# Mutating an antibody Fv against a Mytilus VWFC domain-containing protein

Target, a VWFC domain-containing protein from Mytilus: MIATVILPLNPPLSLDCVYKGRVITNGTDYVSTGDCIKCRCSKGVMNCCSIGIRITSKPDDCKVVPDGPCSQKAVLIADETKPCPGGIGAVGR

Starting Fv, numbered sequentially along each chain: VH: EVQLQQSGAELVRPGALVKLSCKASGFTITSRFMHWVKQRPEQGLEWIGRILPSIGLIIYDPKFQGKASITADTSSNTAYLQLSSLTSEDTAVYYCARRGGPPGPLGLGYWGQGTSVTVSS VL: DIQMTQSPASLSVSVGETVTITCRASENINYDLAWYQQKQGKSPQLLVYAADLLADGVPSRFSGSGSGTQYSLKINSLQSEDFGNYYCQHYDDDTPWTFGGGTKLEIK

A model of the two together, with the target as the first chain:
Amino acid sequence: MIATVILPLNPPLSLDCVYKGRVITNGTDYVSTGDCIKCRCSKGVMNCCSIGIRITSKPDDCKVVPDGPCSQKAVLIADETKPCPGGIGAVGR
Amino acid sequence: EVQLQQSGAELVRPGALVKLSCKASGFTITSRFMHWVKQRPEQGLEWIGRILPSIGLIIYDPKFQGKASITADTSSNTAYLQLSSLTSEDTAVYYCARRGGPPGPLGLGYWGQGTSVTVSS
Amino acid sequence: DIQMTQSPASLSVSVGETVTITCRASENINYDLAWYQQKQGKSPQLLVYAADLLADGVPSRFSGSGSGTQYSLKINSLQSEDFGNYYCQHYDDDTPWTFGGGTKLEIK
Repeated sequence: MIATVILPLNPPLSLDCVYKGRVITNGTDYVSTGDCIKCRCSKGVMNCCSIGIRITSKPDDCKVVPDGPCSQKAVLIADETKPCPGGIGAVGR
Repeated sequence: EVQLQQSGAELVRPGALVKLSCKASGFTITSRFMHWVKQRPEQGLEWIGRILPSIGLIIYDPKFQGKASITADTSSNTAYLQLSSLTSEDTAVYYCARRGGPPGPLGLGYWGQGTSVTVSS
Repeated sequence: DIQMTQSPASLSVSVGETVTITCRASENINYDLAWYQQKQGKSPQLLVYAADLLADGVPSRFSGSGSGTQYSLKINSLQSEDFGNYYCQHYDDDTPWTFGGGTKLEIK
């Protein structure tokens, strides 16, 4: 005796992602400069990594300045239009 | 091998002036910020200011404007802290310090042994 | 100017315990934070810079963390030599540097 049960097939939930109230389309990237992350939405799952660099060492005659919203760079204190010539350490955010 | 040797303890009267020294060895101070830090018991650490001798850049915490004068003599490889119009509030240990690295720390990695200043009466 | 609020002011714990000391900045300081240890009668020693990087020679039981305005120093498996005072500090290339008020770590 084969029991035949026809269950209504719920429509699939969206495979898009939600991040802080935003809808991110399945298969697309999302970048937040506020949180400094880049994410990819895959089938409802957000996979994120940090973007940008921060300076962790430099000579004293150099200073750190912003390089966009998520990164830093080093320039000469005496002339901020010139890059720091060397001795810079940096890591990802 | 990097060392910061500070001058000896000072016992001074209110209203006087004192000049503390910090002689560096193992590096030249010309292209290095030399920092000064005050420590009173119960008050913790207070950053006073710093000097970069190569370009004559001096930065003070506003609380020490008019109280502290930071100078350096590159020929003797020595930084100085002068304190004027001394009061009991100036009784403290004063440290000179240098940033660690390069490569490495952006915090103060090298410290002098401290100079005790006592303002009595 | 940046204000650094450090807590707790004092802490009494036993060897082997894990402790966390916190530091809150009055505005975003973007990882520009150091931690120092100072033992009685000694100069401060740098533990952590750039919020989460250990200075050379610092045991791995120390770790820094945080971002924005909230930062922490964690000491796992506290050793007898870890008792003393701890200070956080905001550093900056253009503005005055600021220490937190300190935390006295005492043996229970």

All structures and binding effects here are computed and would need confirming by experiment.

## Heavy S31G + heavy R99K + light D94F

This mutant underperforms the starting design in silico, so the start remains the reference. There, heavy R99 in CDR-H3 forms a salt bridge with target D60 and hydrogen-bonds to the target K58 backbone. Light D94 pairs with target K63, while heavy S31 only grazes target D60. Lysine keeps arginine's charge but has fewer hydrogen-bond donors, and phenylalanine cannot form a salt bridge. Either could matter, but the mutant has no reliable pose to inspect.

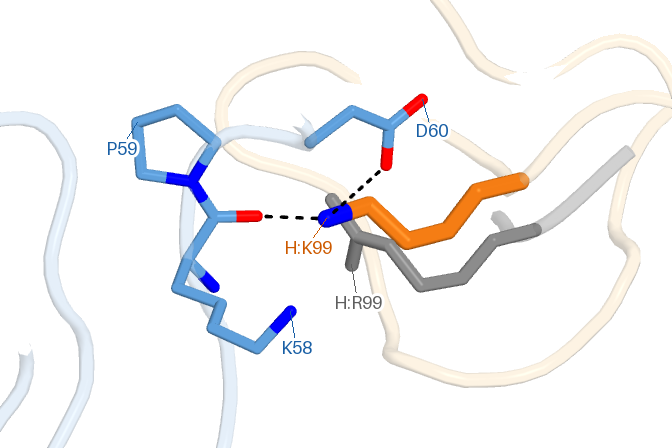
Heavy R99K near target K58, P59 and D60, with the old side chain gray, the new one orange and target residues blue. In every panel, a dashed line is a polar contact in that particular model; only those that persist from model to model count as bonds in the text.

## Light D94S

Computed binding holds about level, and the reference stays. Serine gives up the CDR-L3 salt bridge and merely brushes target K63 and V64. Elsewhere, heavy R99 loses its bonds to target K58 and D60, while heavy L106 gains packing on target I55. The K63 bridge appears dispensable, although these other shifts blur the comparison.

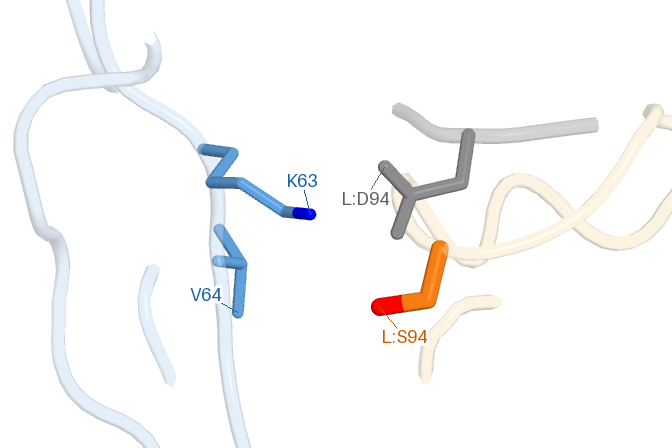
Light D94S beside target K63 and V64.

## Heavy L57I + light Y31F + light D93V

The predicted effect is strongly negative. In the reference, heavy L57 hardly reaches target I77, and light Y31 lies against target R54 and R93. Light D93 forms a salt bridge with target K58, packs against target K63 and hydrogen-bonds to the target V64 backbone. Valine can make neither polar bond, so I suspect it most, but the mutations come together and yield no trustworthy pose.

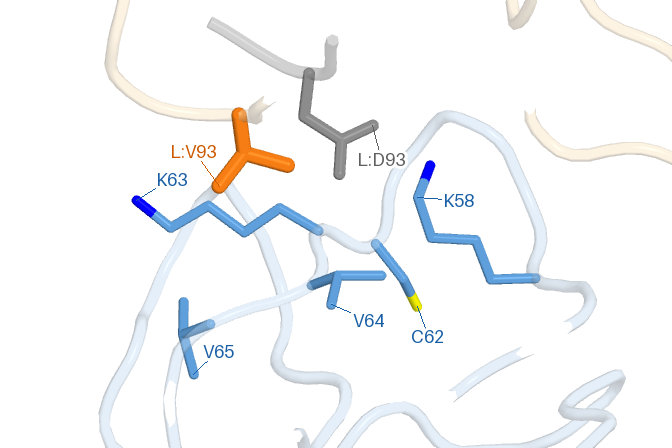
Light D93V with target K58, C62, K63, V64 and V65.

## Heavy I55L

Computed binding goes up, and this mutant becomes the reference. The CDR-H2 isoleucine only skims target I77, whereas leucine packs against it. Moving the branch one carbon farther from the backbone probably lets the same hydrophobic volume meet that side chain more fully.

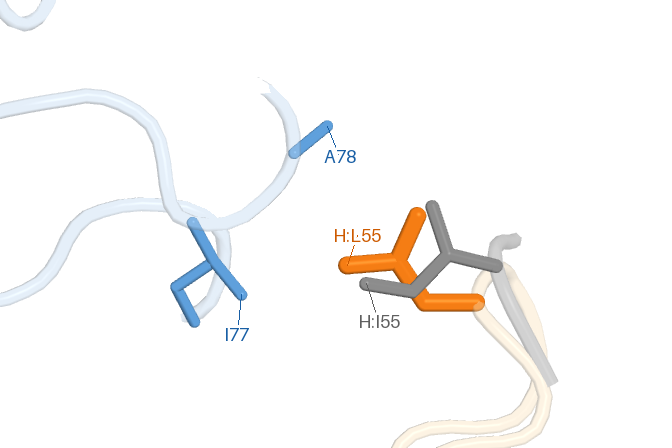
Heavy I55L next to target I77 and A78.

## Heavy L55Y + light D52E + light L53S

This combination underperforms badly in silico. Heavy Y55 keeps the packing on target I77 and extends to target D61, but both mutated CDR-L2 residues disengage. Light E52 fails to reproduce aspartate's salt bridge with target R54, and light S53 loses leucine's packing on target T56. Those losses are the likelier cause, and they suggest that keeping a charge is not enough when its reach changes.

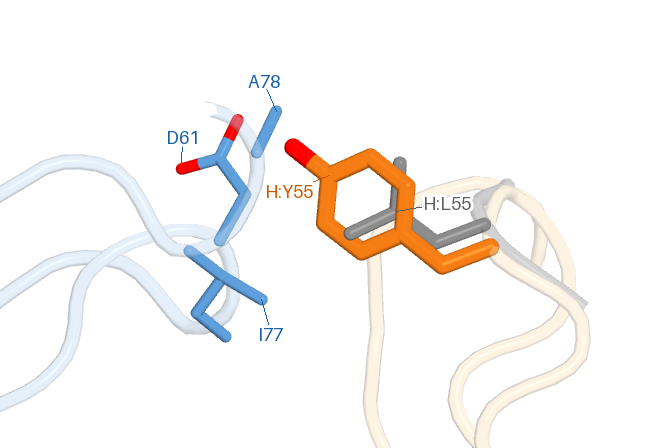
Heavy L55Y with target D61, I77 and A78.

## Light D94Q

Here the predicted effect is negative. Glutamine trades the salt bridge with target K63 for a hydrogen bond to the target V64 backbone. Serine also lost that bridge without a penalty, so charge alone does not explain the result. The longer side chain may be harder to accommodate.

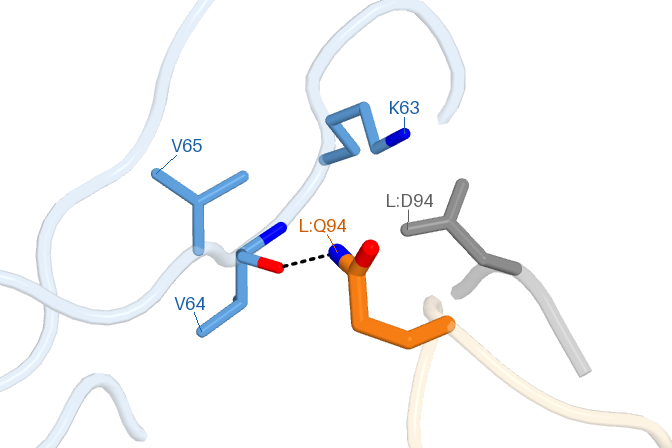
Light D94Q alongside target K63, V64 and V65.

## Heavy L57I + heavy P102G + heavy L106K

Computed binding drops sharply, and no dependable pose emerges. In the reference, heavy L57 and P102 make only glancing contact with target I77 and K58, respectively, while heavy L106 rests across target T56, S57 and K58. Lysine would put a positive charge beside target K58, and glycine could loosen CDR-H3. Both are plausible liabilities, though neither is tested alone.

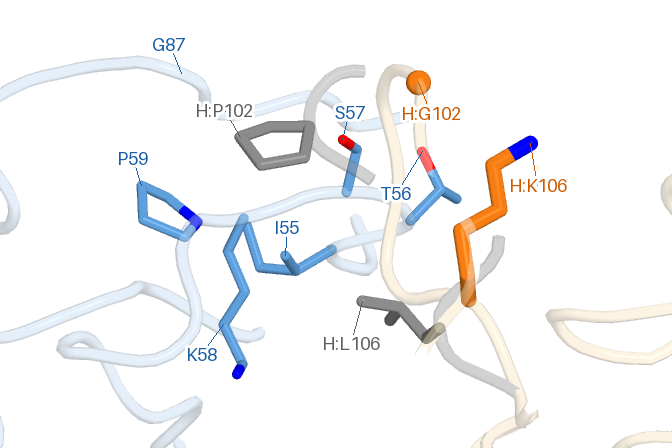
Heavy L106K + heavy P102G, laid onto the reference pose, with target I55 through P59 and G87.

## Light Y49N

The mutant underperforms the reference in silico. Light Y49 is a framework residue that packs against target T56, and asparagine replaces that contact with a hydrogen bond to the T56 backbone. A small amide apparently cannot make up for the ring's broad surface.

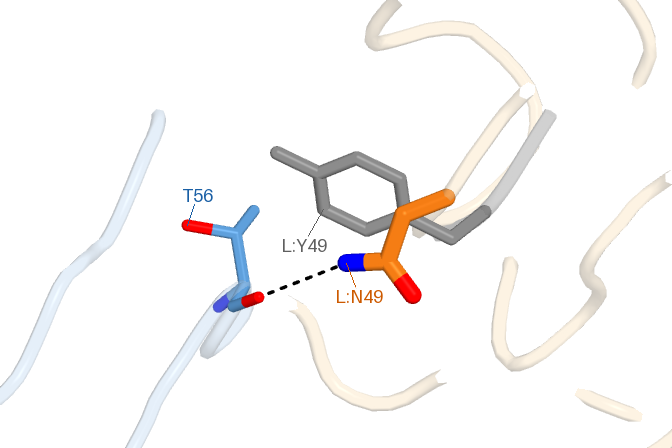
Light Y49N at target T56.

## Heavy P102Y + light Y31Q + light Y49L

Computed binding goes down. Heavy Y102 finds packing on target P59, in place of proline's faint contact with target K58. Light Q31 packs and hydrogen-bonds with target R54 but lacks tyrosine's contact with target R93, which also loses its hydrogen bond from light N30. Light L49 scarcely reaches target T56. That fits a preference for a ring at light 49, though the R93 losses could matter as much.

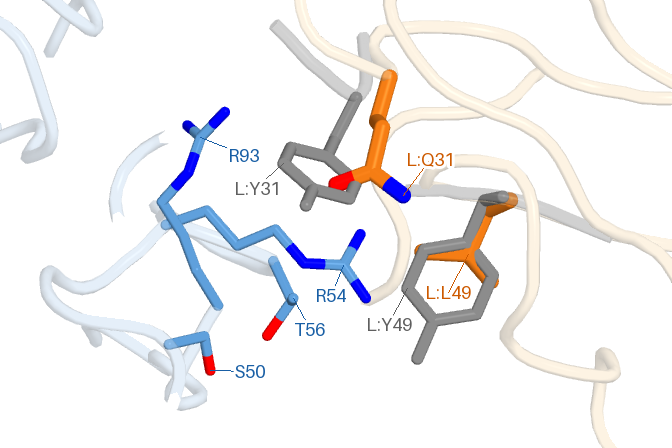
Light Y31Q + light Y49L with target S50, R54, T56 and R93.

## Heavy G104S

The predicted effect is essentially neutral, so the reference is unchanged. The CDR-H3 glycine hydrogen-bonds through its backbone to target S57, whereas serine only brushes target T56, S57 and K58. A small side chain seems tolerated here without adding anything.

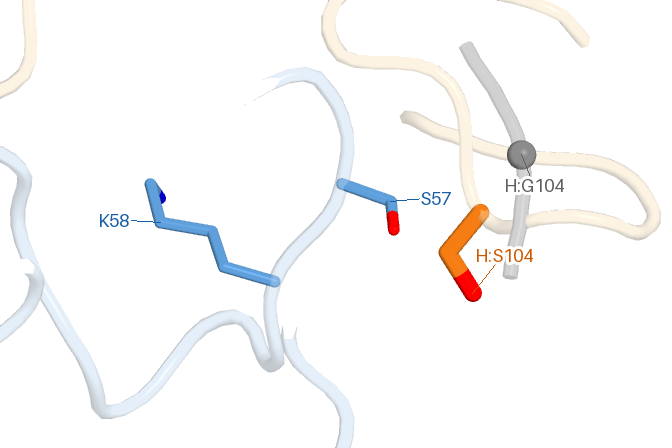
Heavy G104S near target S57 and K58.

## Heavy F33L + heavy L106M + light N30D

This mutant outperforms the reference in silico and takes its place. In CDR-L1, light D30 turns a hydrogen bond with target R93 into a salt bridge. Heavy M106 covers target T56, S57 and K58 as leucine did. In CDR-H1, heavy L33 keeps the backbone hydrogen bond and packing with target D60 but lets go of target I77, while heavy L55 gains target A78. The new charge pair is an attractive explanation, but its share cannot be separated out.

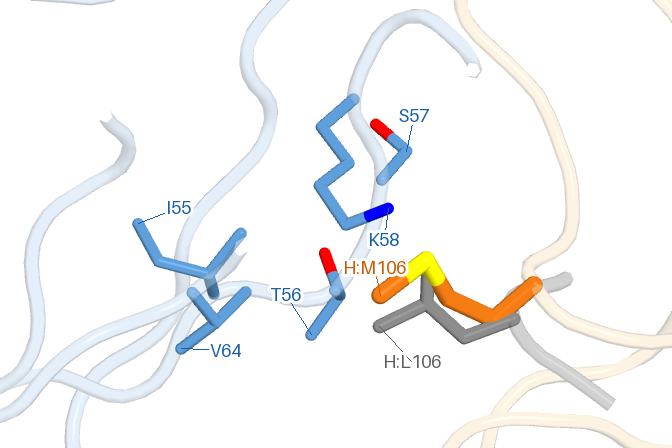
Heavy L106M with target I55 through K58 and V64.

## Heavy P103T + light D30Q + light L53D

The predicted effect is negative and large. Heavy T103 keeps proline's packing on target G87, adding target P59 and a backbone hydrogen bond to target S57. However, light Q30 loses the salt bridge with target R93 and only grazes target R54 and Q72, while light D53 largely gives up leucine's contact with target T56. The light-chain losses may outweigh the added contacts, and removing proline could also make CDR-H3 floppier.

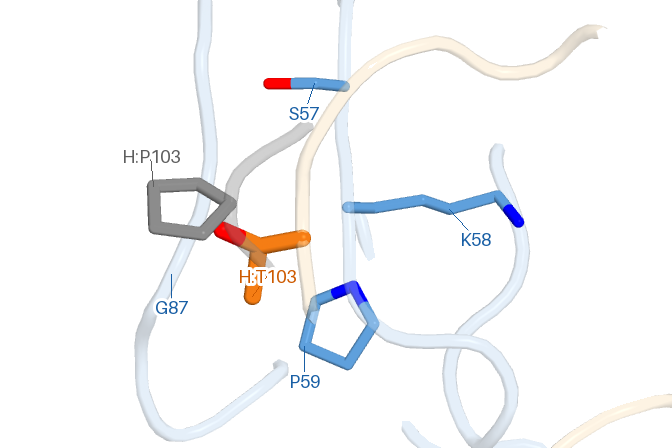
Heavy P103T among target S57, K58, P59 and G87.

## Heavy L52M

Computed binding barely moves, and the mutation is not kept. In CDR-H2, methionine extends leucine's packing on target D61 to target D60. Meanwhile heavy L55 loses target A78 and heavy P103 loses target G87, so the changes may simply cancel.

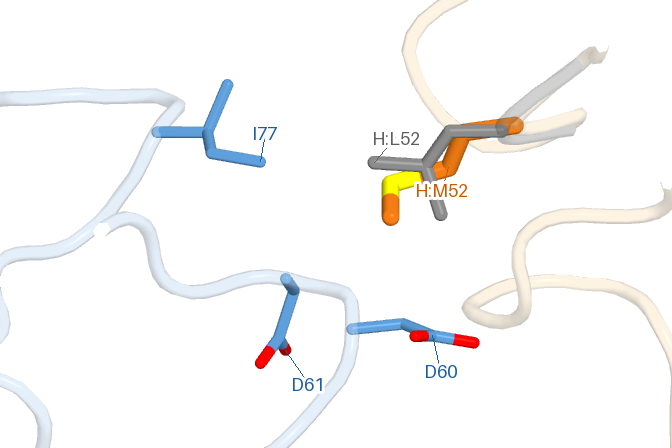
Heavy L52M with target D60, D61 and I77.

## Heavy M106F

Phenylalanine underperforms methionine in silico. It retains the packing on target T56, S57 and K58 and adds target I55, so the contacts do not explain the decline. A rigid ring may fit this surface less comfortably than an aliphatic chain.

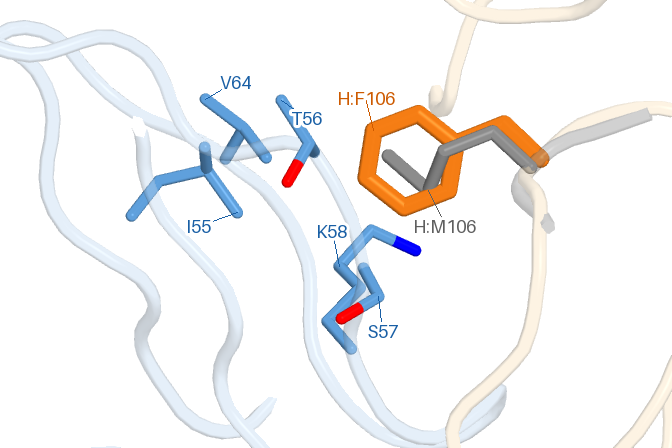
Heavy M106F against target I55 through K58 and V64.

## Heavy L33V + heavy P105I + light T95S

The predicted effect is positive, and these mutations are carried forward. Heavy V33 preserves the backbone hydrogen bond and packing with target D60. Heavy I105 just reaches target T56 and S57, where proline had no steady contact, and light 95 stays off the target with either side chain. Nearby, heavy R99 gains packing on target D60, and heavy G104 forms a main-chain hydrogen bond with target K58. Replacing proline may let CDR-H3 settle closer, though no single mutation can be credited.

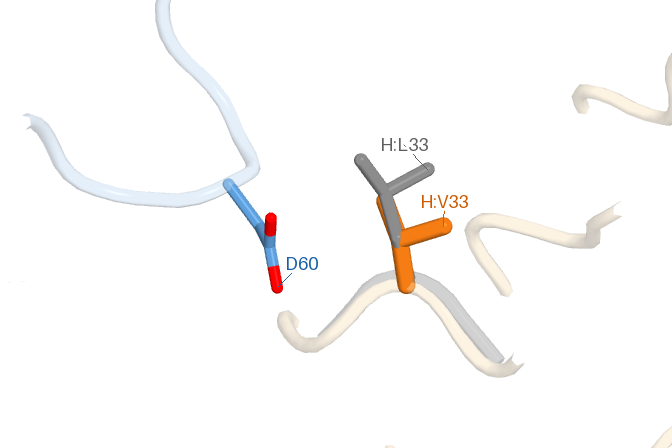
Heavy L33V beside target D60.

## What this target wants from a binder

The best design is that last mutant, which far outperforms the start in silico and has a confidently predicted interface. It carries heavy F33V + I55L + P105I + L106M and light N30D + T95S.

Final sequence: VH: EVQLQQSGAELVRPGALVKLSCKASGFTITSRVMHWVKQRPEQGLEWIGRILPSLGLIIYDPKFQGKASITADTSSNTAYLQLSSLTSEDTAVYYCARRGGPPGIMGLGYWGQGTSVTVSS VL: DIQMTQSPASLSVSVGETVTITCRASENIDYDLAWYQQKQGKSPQLLVYAADLLADGVPSRFSGSGSGTQYSLKINSLQSEDFGNYYCQHYDDDSPWTFGGGTKLEIK

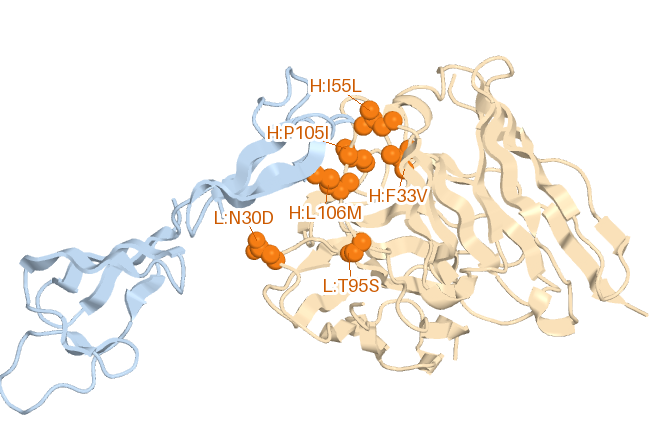
The final complex, with the target pale blue, the binder pale orange and side chains that differ from the start as orange spheres.

The predictions favor complementary charges around target R54 through V64, with target R93 alongside. Aspartates at light 52, 93 and 30 meet target R54, K58 and R93, and heavy R99 meets target D60, although support for each comes from combined mutations. Light 94, facing target K63, accepts aspartate or serine.

For packing, they favor tyrosine at light 49 and leucine at light 53 against target T56, with light Y31 on target R54. Heavy 106 suits methionine or leucine across target T56 to K58, and heavy 55 prefers leucine to isoleucine at target I77. Heavy 33 can be as small as valine while its backbone holds target D60.

The predictions argue against glutamine at light 94, asparagine at light 49 and phenylalanine at heavy 106, each unfavorable alone. Less certainly, they discourage polar residues at light 53, lysine at heavy 106 and replacing light D52 or D93. An added contact is no guarantee of better computed binding, especially when it displaces existing packing.